Student: What is this target, and what is the binder we start from? These are the two chains.
Target sequence: MPLPPLDLGAIILAGGTAARMGGVDKASIELHGRTLLTHTLDAVIDAGEVVVLGDWVATDRPVTFTREDPHHGGPVAGLLTGLDAFARSPRLVVVLAVDMPNVSMASLARLRAAVAERDGAVLCDLSGRRQLAMVLRADRLRAVRPAYGEEHGMPLHRLLDGLDLVDVPALGAEARDIDSWADLRDLAGPD
Starting binder, a nanobody: QVQLVESGGGLVQVGGSLRLSCVVSGSLFSYALIGWYRQAPGKRREMVADILDDDDIKYAGSVKGRFTISRDNAKKTSYLQMNNVKPEDTGVYYCRLVDWDDYWGQGTQVTVSS

Computed backbone of the complex, before any changes:
Amino acid sequence: MPLPPLDLGAIILAGGTAARMGGVDKASIELHGRTLLTHTLDAVIDAGEVVVLGDWVATDRPVTFTREDPHHGGPVAGLLTGLDAFARSPRLVVVLAVDMPNVSMASLARLRAAVAERDGAVLCDLSGRRQLAMVLRADRLRAVRPAYGEEHGMPLHRLLDGLDLVDVPALGAEARDIDSWADLRDLAGPD
Amino acid sequence: QVQLVESGGGLVQVGGSLRLSCVVSGSLFSYALIGWYRQAPGKRREMVADILDDDDIKYAGSVKGRFTISRDNAKKTSYLQMNNVKPEDTGVYYCRLVDWDDYWGQGTQVTVSS
Repeated sequence: MPLPPLDLGAIILAGGTAARMGGVDKASIELHGRTLLTHTLDAVIDAGEVVVLGDWVATDRPVTFTREDPHHGGPVAGLLTGLDAFARSPRLVVVLAVDMPNVSMASLARLRAAVAERDGAVLCDLSGRRQLAMVLRADRLRAVRPAYGEEHGMPLHRLLDGLDLVDVPALGAEARDIDSWADLRDLAGPD
Repeated sequence: QVQLVESGGGLVQVGGSLRLSCVVSGSLFSYALIGWYRQAPGKRREMVADILDDDDIKYAGSVKGRFTISRDNAKKTSYLQMNNVKPEDTGVYYCRLVDWDDYWGQGTQVTVSS
């Protein structure tokens, strides 16, 4: 009797030292008293397994920490390594960058609903630019996998061009990311 | 949206040093790969160095030990420190950023002379 497939997995791109601001790991930076990793983990509480691409930090739920393989493979290698790290193959995989703390469980529910019969859904900002907040069919993502070692220097769109993706407009500050101390101050401020 | 602007190119004597800068404007993912490429007259564009993070750096064999790549994500800037330059380092140096898309700067000329 076959085991039922995992319905939802999550891959969080937290980055190593490249995800730092002034020597501080982005995943550990606090917004409204909670780390960016914690904000991201809350958004994916429905995921049966969570893989974090980045250095180990303490969490209040079980997650798998790993690093991209091949080394130097960039975001494509990170995504595919995360896909390979699941103990049970998921039907759908959430992909989130840690620096988008306003992507919520409700945001991901909209993305999941938008997948419908397509290969995935991706959050887009007001200018139509795709963000690292998406839900993909795992079997479709595996089907577009490049040969090992070809991930170096590959932009995400080249990997995902083979997928039938729907763009989902962001609401409010969902597409706001944190790349600098000024960004953090803006999001943490009184308004 | 995303724009890359290189600076710091110019004339440098053999054995000298030069520091190139690439300032990125617009949004970028924190997981982006940043690279430097160069093109000498009559040759193909070649990778010089790229950096994902401080412990994830790759150099072309011809520049290893002489050039150092770094990044400052808070300033959205990458640096290429060129030391002990040689005539074969002459060319146009391009900054590259890879996240969702593949972005290139317009390049900055480096000329090594005696």

Tutor: The target is a MobA-like NTP transferase domain-containing protein from Actinomycetes, and the sequence may be just one domain of it. All the structures and outcomes we discuss are computed, not measured, so real experiments could disagree about binding. Residues are numbered sequentially along each chain, not by an antibody scheme.

Student: Where does the starting nanobody sit?

Tutor: In the predicted complex, all three CDR loops touch the target. CDR1 places Tyr31 against target Leu13, Gly15, Gly74 and Pro75, with a hydrogen bond to target Glu68. CDR2 faces target His71, His72 and His152, and its Asp53 reaches target Thr17 and Ala18. CDR3 lies along target Arg129 to Gln131 and Gly153 to Leu160, with Trp100 making the broadest contact. So the site mixes acidic, basic, histidine and greasy patches.

Student: Start with CDR1. Does Tyr31Glu make this binder a weaker binder of the target?

Tutor: Yes, weaker, by prediction, so the baseline remains the starting design. Tyr31 packs on the target's Leu13, Gly15, Gly74 and Pro75 and hydrogen-bonds to its Glu68. With Glu31 the model can't place the side chain reliably. A likely reason is that glutamate loses the aromatic ring and brings a negative charge towards Glu68, which is also negative.

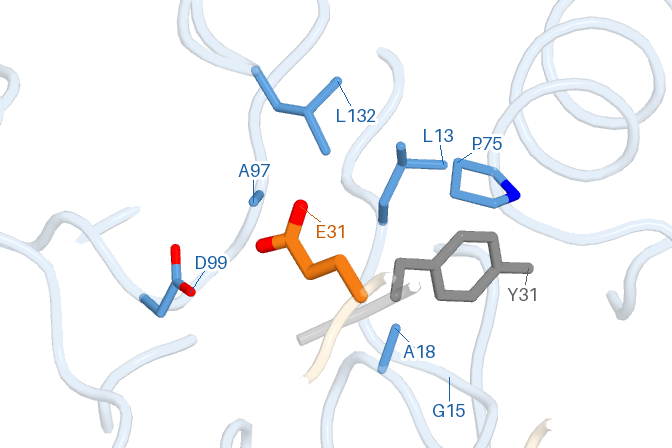
Tyr31Glu, with the old side chain in gray, the new one in orange and target residues including Leu13, Gly15, Pro75 and Asp99 in blue. Dashes in these pictures mark polar contacts in a single prediction; the text counts only contacts that most of the models share.

Student: Now CDR2. How would you describe the impact of Asp50Ser on binding?

Tutor: Positive, most likely, and Ser50 joins the baseline. Asp50 hydrogen-bonds to target His72 and His152. Ser50 gives up His152 but packs on His72 and hydrogen-bonds to it through both side chain and backbone. Elsewhere, binder Tyr31 gains packing on target Leu53, Glu68 and Gly78, while binder Asp99 loses its salt bridge with target Arg129. Perhaps a small, neutral, polar side chain simply fits closer to His72.

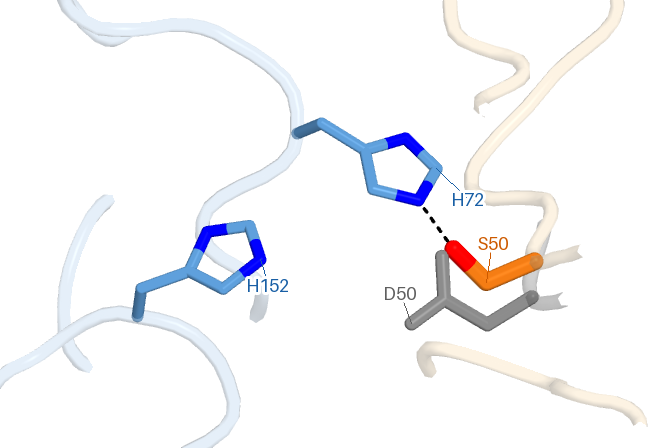
Asp50Ser beside target His72 and His152.

Student: Next door, is Ile51Leu + Leu52Val likely to make the binder stickier toward the target?

Tutor: No, likely much less sticky, and the baseline doesn't change. Both residues are in CDR2, and both have only slight contact with the target: Ile51 with His72, Leu52 with Glu68 and His72. The variant has no dependable predicted pose. Those few contacts don't explain so large a drop, and the pair can't tell us which mutation matters more.

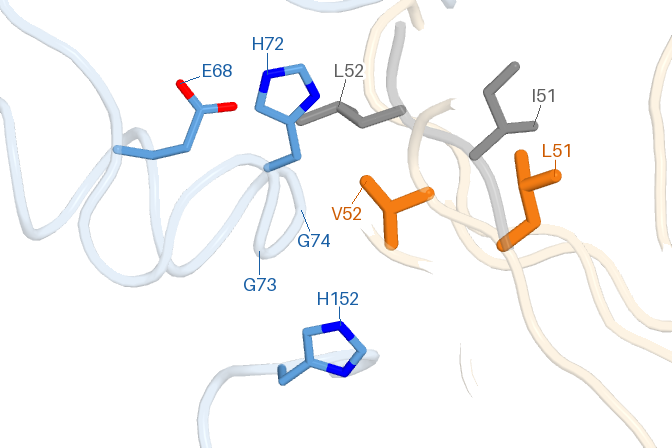
Ile51Leu and Leu52Val near target Glu68, His72, Gly73, Gly74 and His152.

Student: Comment on whether Tyr31Gln + Asp101Glu favours or disfavours binding to the target.

Tutor: It disfavours binding, strongly, according to the prediction, so neither mutation is kept. In the baseline, Tyr31 packs on a ring of target residues from Leu13 to Gly78 and hydrogen-bonds to Glu68. Asp101, in CDR3, packs on target His157 and hydrogen-bonds to it. Neither replacement can be placed with confidence. Glutamine is polar but has no aromatic ring, which may cost packing at 31; how much Asp101Glu contributes is unknown.

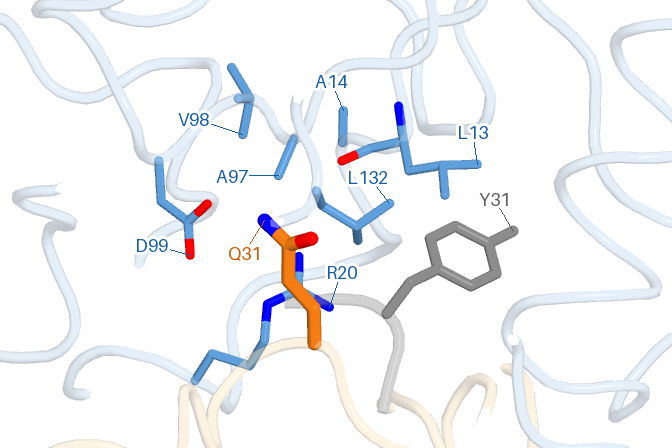
Tyr31Gln laid onto the earlier design's pose, with target Leu13, Ala14, Arg20, Asp99 and Leu132 among the residues drawn.

Student: Describe the binding consequence of the Asp101Val + Asp102Glu variant.

Tutor: Decline, and the model expects a large one; the baseline stands. Asp101 hydrogen-bonds to target His157 and packs on it, while its CDR3 neighbour Asp102 packs on target Pro155. The model loses a trustworthy position for both new side chains. Valine can't make a side-chain hydrogen bond to His157, which may be part of the problem, but the two mutations aren't separated here.

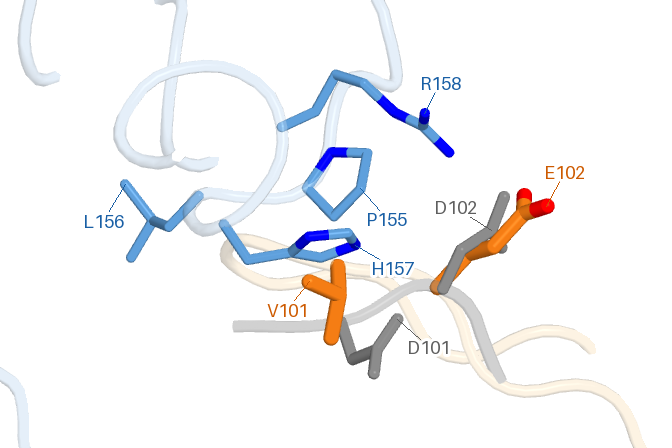
Asp101Val and Asp102Glu laid onto the earlier design's pose, near target Pro155, Leu156, His157 and Arg158.

Student: Claim: the Leu28Val + Asp56Ser variant and the running best bind the target about equally. True or false?

Tutor: False; the variant is predicted to bind worse, and the baseline keeps Leu28 and Asp56. Leu28, in CDR1, only grazes target Asp99 and Asp179, and Val28 touches just Asp179. In CDR2, Asp56 hydrogen-bonds to target His71 and His72 and packs on both, despite sitting near the like-charged Glu68. Ser56 keeps only a glancing contact with Pro70. Binder Asp53 also loses a salt bridge with target Arg67, and Ser50 its hydrogen bond to His72. The shorter Ser56 may not reach the histidines, though the pair leaves the blame unassigned.

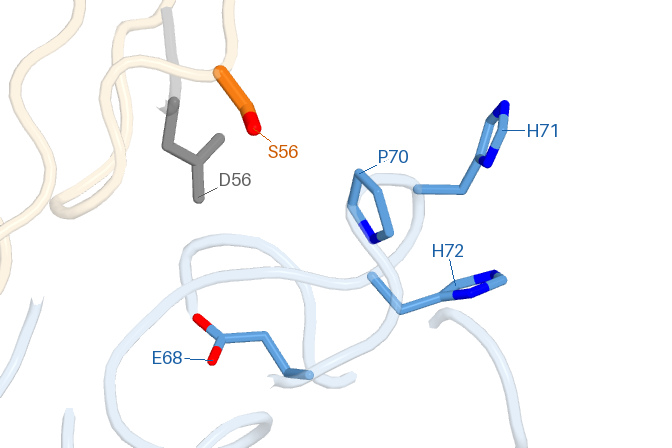
Asp56Ser near target Glu68, Pro70, His71 and His72.

Student: Back to position 51, alone this time. Does Ile51Val make this binder a weaker binder of the target?

Tutor: Yes, far weaker, the model predicts, so Ile51 stays. This is a mild change, one greasy side chain for a slightly smaller one, and Ile51 has only light contact with target His72. Even so, the variant's pose is not reliable. The contacts give no explanation.

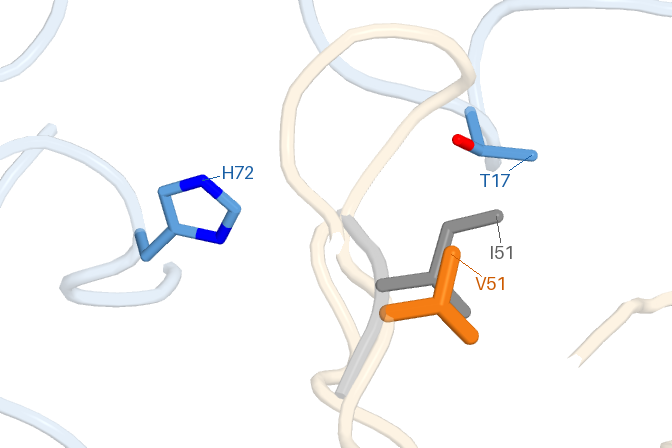
Ile51Val with target Thr17 and His72.

Student: How would you describe the impact of Asp101Tyr on binding?

Tutor: Negative, most likely, and strongly so; Asp101 is retained. It hydrogen-bonds to target His157 and packs on it, and Tyr101 has no confident placement in this baseline, which still has Trp100 next door. Tyrosine is much bulkier than aspartate, so crowding is one possible reason.

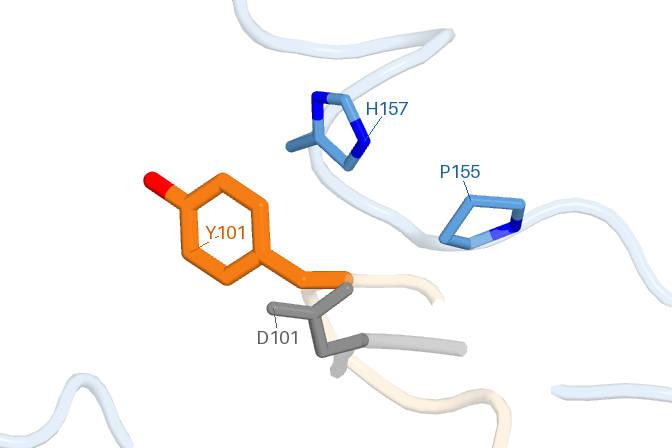
Asp101Tyr near target Pro155 and His157.

Student: Is Ser27Val + Lys58Tyr likely to make the binder stickier toward the target?

Tutor: No, likely far less sticky, and the baseline carries on without either mutation. Ser27, at the start of CDR1, lies lightly against target Arg129, Asp177 and Asp179. Lys58, at the end of CDR2, packs on target His72. Neither new side chain gets a believable position. Valine removes a polar group near two acids and tyrosine removes a positive charge, but nothing here shows which change counts.

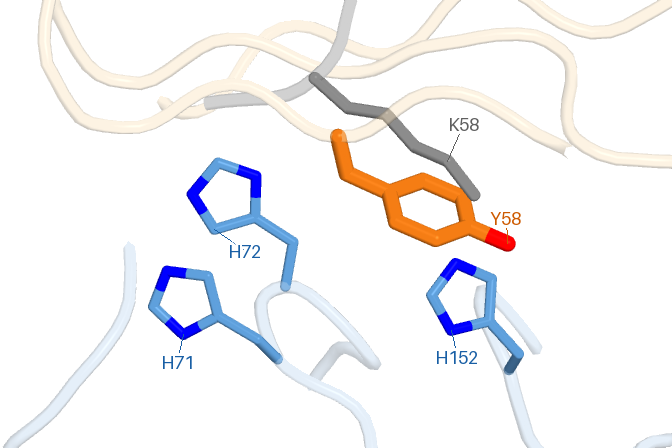
Lys58Tyr near target His71, His72 and His152.

Student: Comment on whether Ser30Asp favours or disfavours binding to the target.

Tutor: It disfavours binding by a wide margin in the prediction, so Ser30 remains. This CDR1 residue makes only slight contact with target Ala14 and Asp99, and the model finds no secure pose for Asp30. A negative charge placed near target Asp99 would probably be repelled.

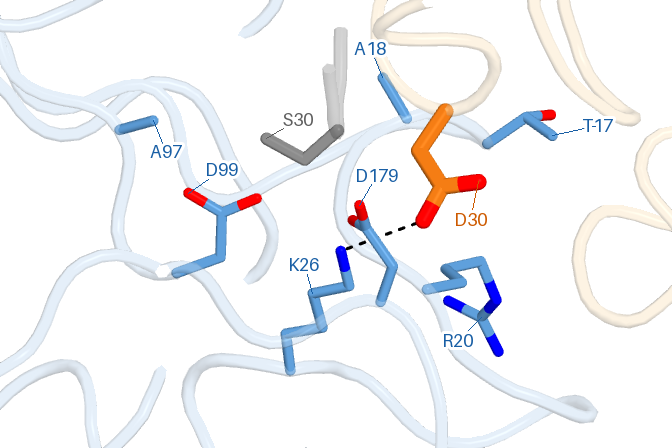
Ser30Asp with target Thr17, Arg20, Lys26, Asp99 and Asp179 among the residues drawn.

Student: Describe the binding consequence of the Asp53Ser variant.

Tutor: Decline, again a large one in the model, and the baseline is untouched. Asp53, in CDR2, forms a salt bridge with target Arg67, packs on Gly16 and hydrogen-bonds to that glycine's backbone. Ser53 cannot be positioned with confidence. Serine has no charge, so it can't replace the salt bridge, and that loss is a plausible cause.

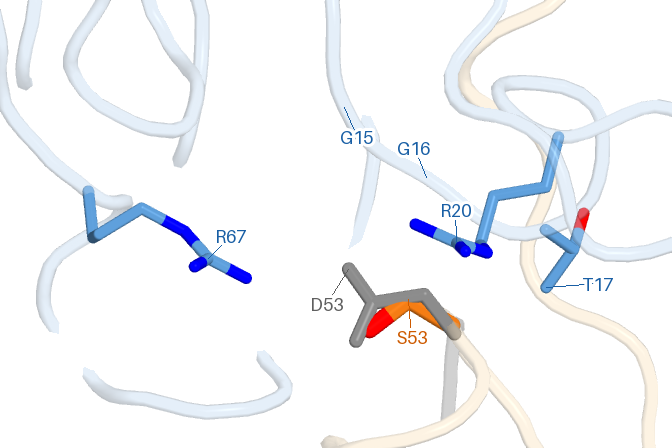
Asp53Ser near target Gly15, Gly16, Thr17, Arg20 and Arg67.

Student: Claim: the Ser30Ala + Leu33Tyr variant and the running best bind the target about equally. True or false?

Tutor: False; the variant is predicted to bind much worse, so the baseline holds. Both positions are in CDR1. Ser30 brushes target Ala14 and Asp99, while Leu33 packs on target His72 and Gly74. The pose is uncertain at both new residues. Tyrosine is larger than leucine and may not fit, but alanine's share can't be separated out.

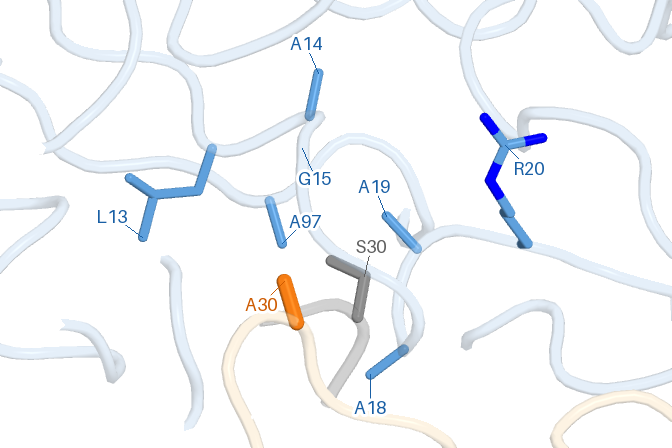
Ser30Ala with target Leu13, Ala14, Gly15, Ala18 and Arg20 among the residues drawn.

Student: What about the big CDR3 aromatic? Does Trp100Met make this binder a weaker binder of the target?

Tutor: No, a stronger one, by prediction, and Met100 joins Ser50 in the baseline. Trp100 packs on target Arg130, Leu156 and Leu160, with backbone-to-backbone hydrogen bonds to Leu156 and His157. Met100 keeps every one of those contacts, so the gain isn't explained at this position. Elsewhere, binder Ser27 gains a hydrogen bond to target Asp177, Leu28 gains one from its backbone to Asp179, and Phe29 packs on Asp99. Binder Asp101 loses its hydrogen bond to His157.

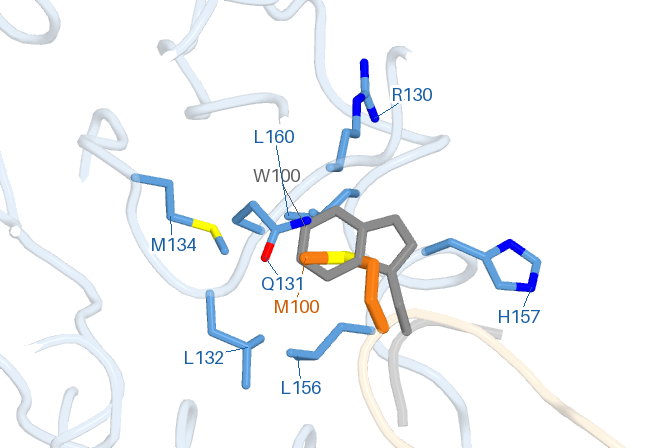
Trp100Met near target Arg130, Gln131, Leu132, Met134, Leu156, His157 and Leu160.

Student: How would you describe the impact of Tyr31His on binding?

Tutor: Negative, most likely, and by a large amount, so Tyr31 stays. It packs on target Leu13, Gly15, Leu53, Gly74, Pro75 and Gly78 and hydrogen-bonds to Glu68. His31 has no settled pose. Histidine is aromatic too, but it is smaller and lacks tyrosine's hydroxyl, so it probably can't fill both roles.

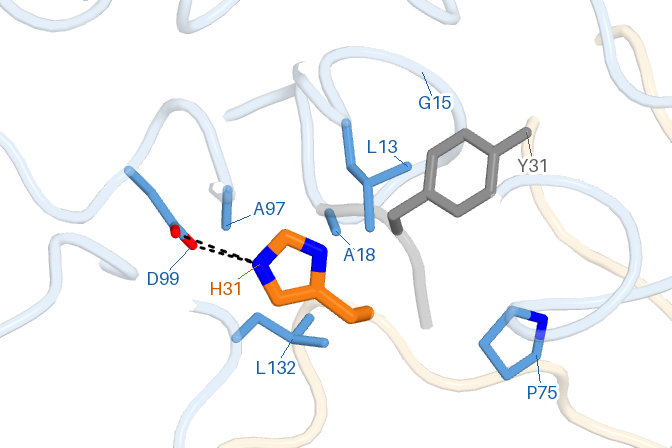
Tyr31His with target Leu13, Gly15, Ala18, Pro75, Asp99 and Leu132 among the residues drawn.

Student: Is Leu28Ile + Asp101Tyr likely to make the binder stickier toward the target?

Tutor: Yes, likely much stickier, and both mutations enter the baseline. Ile28 keeps the backbone hydrogen bond to target Asp179. Asp101 now only skims target Arg129, Pro155 and His157, whereas Tyr101 packs on Arg129 and His157 and hydrogen-bonds to the backbone of Arg130. Binder Leu33, Ser50 and Lys58 all gain contact with target His152, while Asp56 loses its contacts with His72.

Student: But Asp101Tyr was predicted to be harmful earlier.

Tutor: It was, when Trp100 was beside it. The smaller Met100 may leave room for the tyrosine, but Leu28Ile changed as well, so the cause isn't isolated.

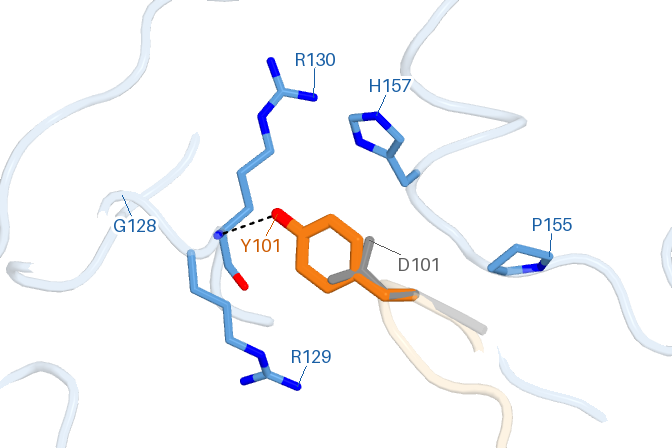
Asp101Tyr near target Gly128, Arg129, Arg130, Pro155 and His157.

Student: So which design comes out best overall?

Tutor: This last variant, which carries Leu28Ile, Asp50Ser, Trp100Met and Asp101Tyr. It is predicted to bind far better than the starting design, though whether it truly binds is unknown.
Final binder: QVQLVESGGGLVQVGGSLRLSCVVSGSIFSYALIGWYRQAPGKRREMVASILDDDDIKYAGSVKGRFTISRDNAKKTSYLQMNNVKPEDTGVYYCRLVDMYDYWGQGTQVTVSS

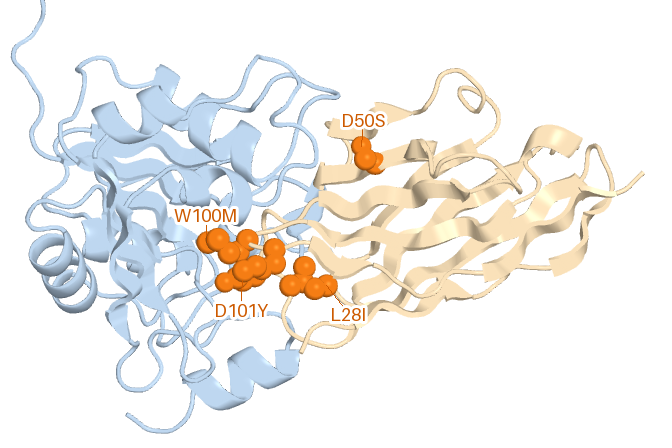
The whole final complex, target in pale blue and binder in pale orange, with the side chains that differ from the start shown as orange spheres.

Student: What does this target want from a binder?

Tutor: At position 31, the predictions favor tyrosine, which packs on the glycine- and proline-lined surface and hydrogen-bonds to target Glu68; glutamate and histidine each do worse, as does glutamine in a pair. At 50, they favor a small, neutral, polar residue facing His72 and His152. At 53, they favor an acid to pair with Arg67. An acid at 56 also looks useful, though its serine replacement came with a second mutation.

In CDR3, methionine is preferred over tryptophan at 100, against Arg130, Leu156 and Leu160. Tyrosine at 101 can span Arg129 and His157, but its benefit appears only alongside Met100 and Ile28, so treat it as dependent on its surroundings.

As for what to avoid, the predictions warn against an acid at 30, near target Asp99, and against trimming Ile51 even slightly, although its contacts don't say why. Positions 27, 33, 52, 58 and 102 changed only in unfavorable pairs, so their individual preferences remain open.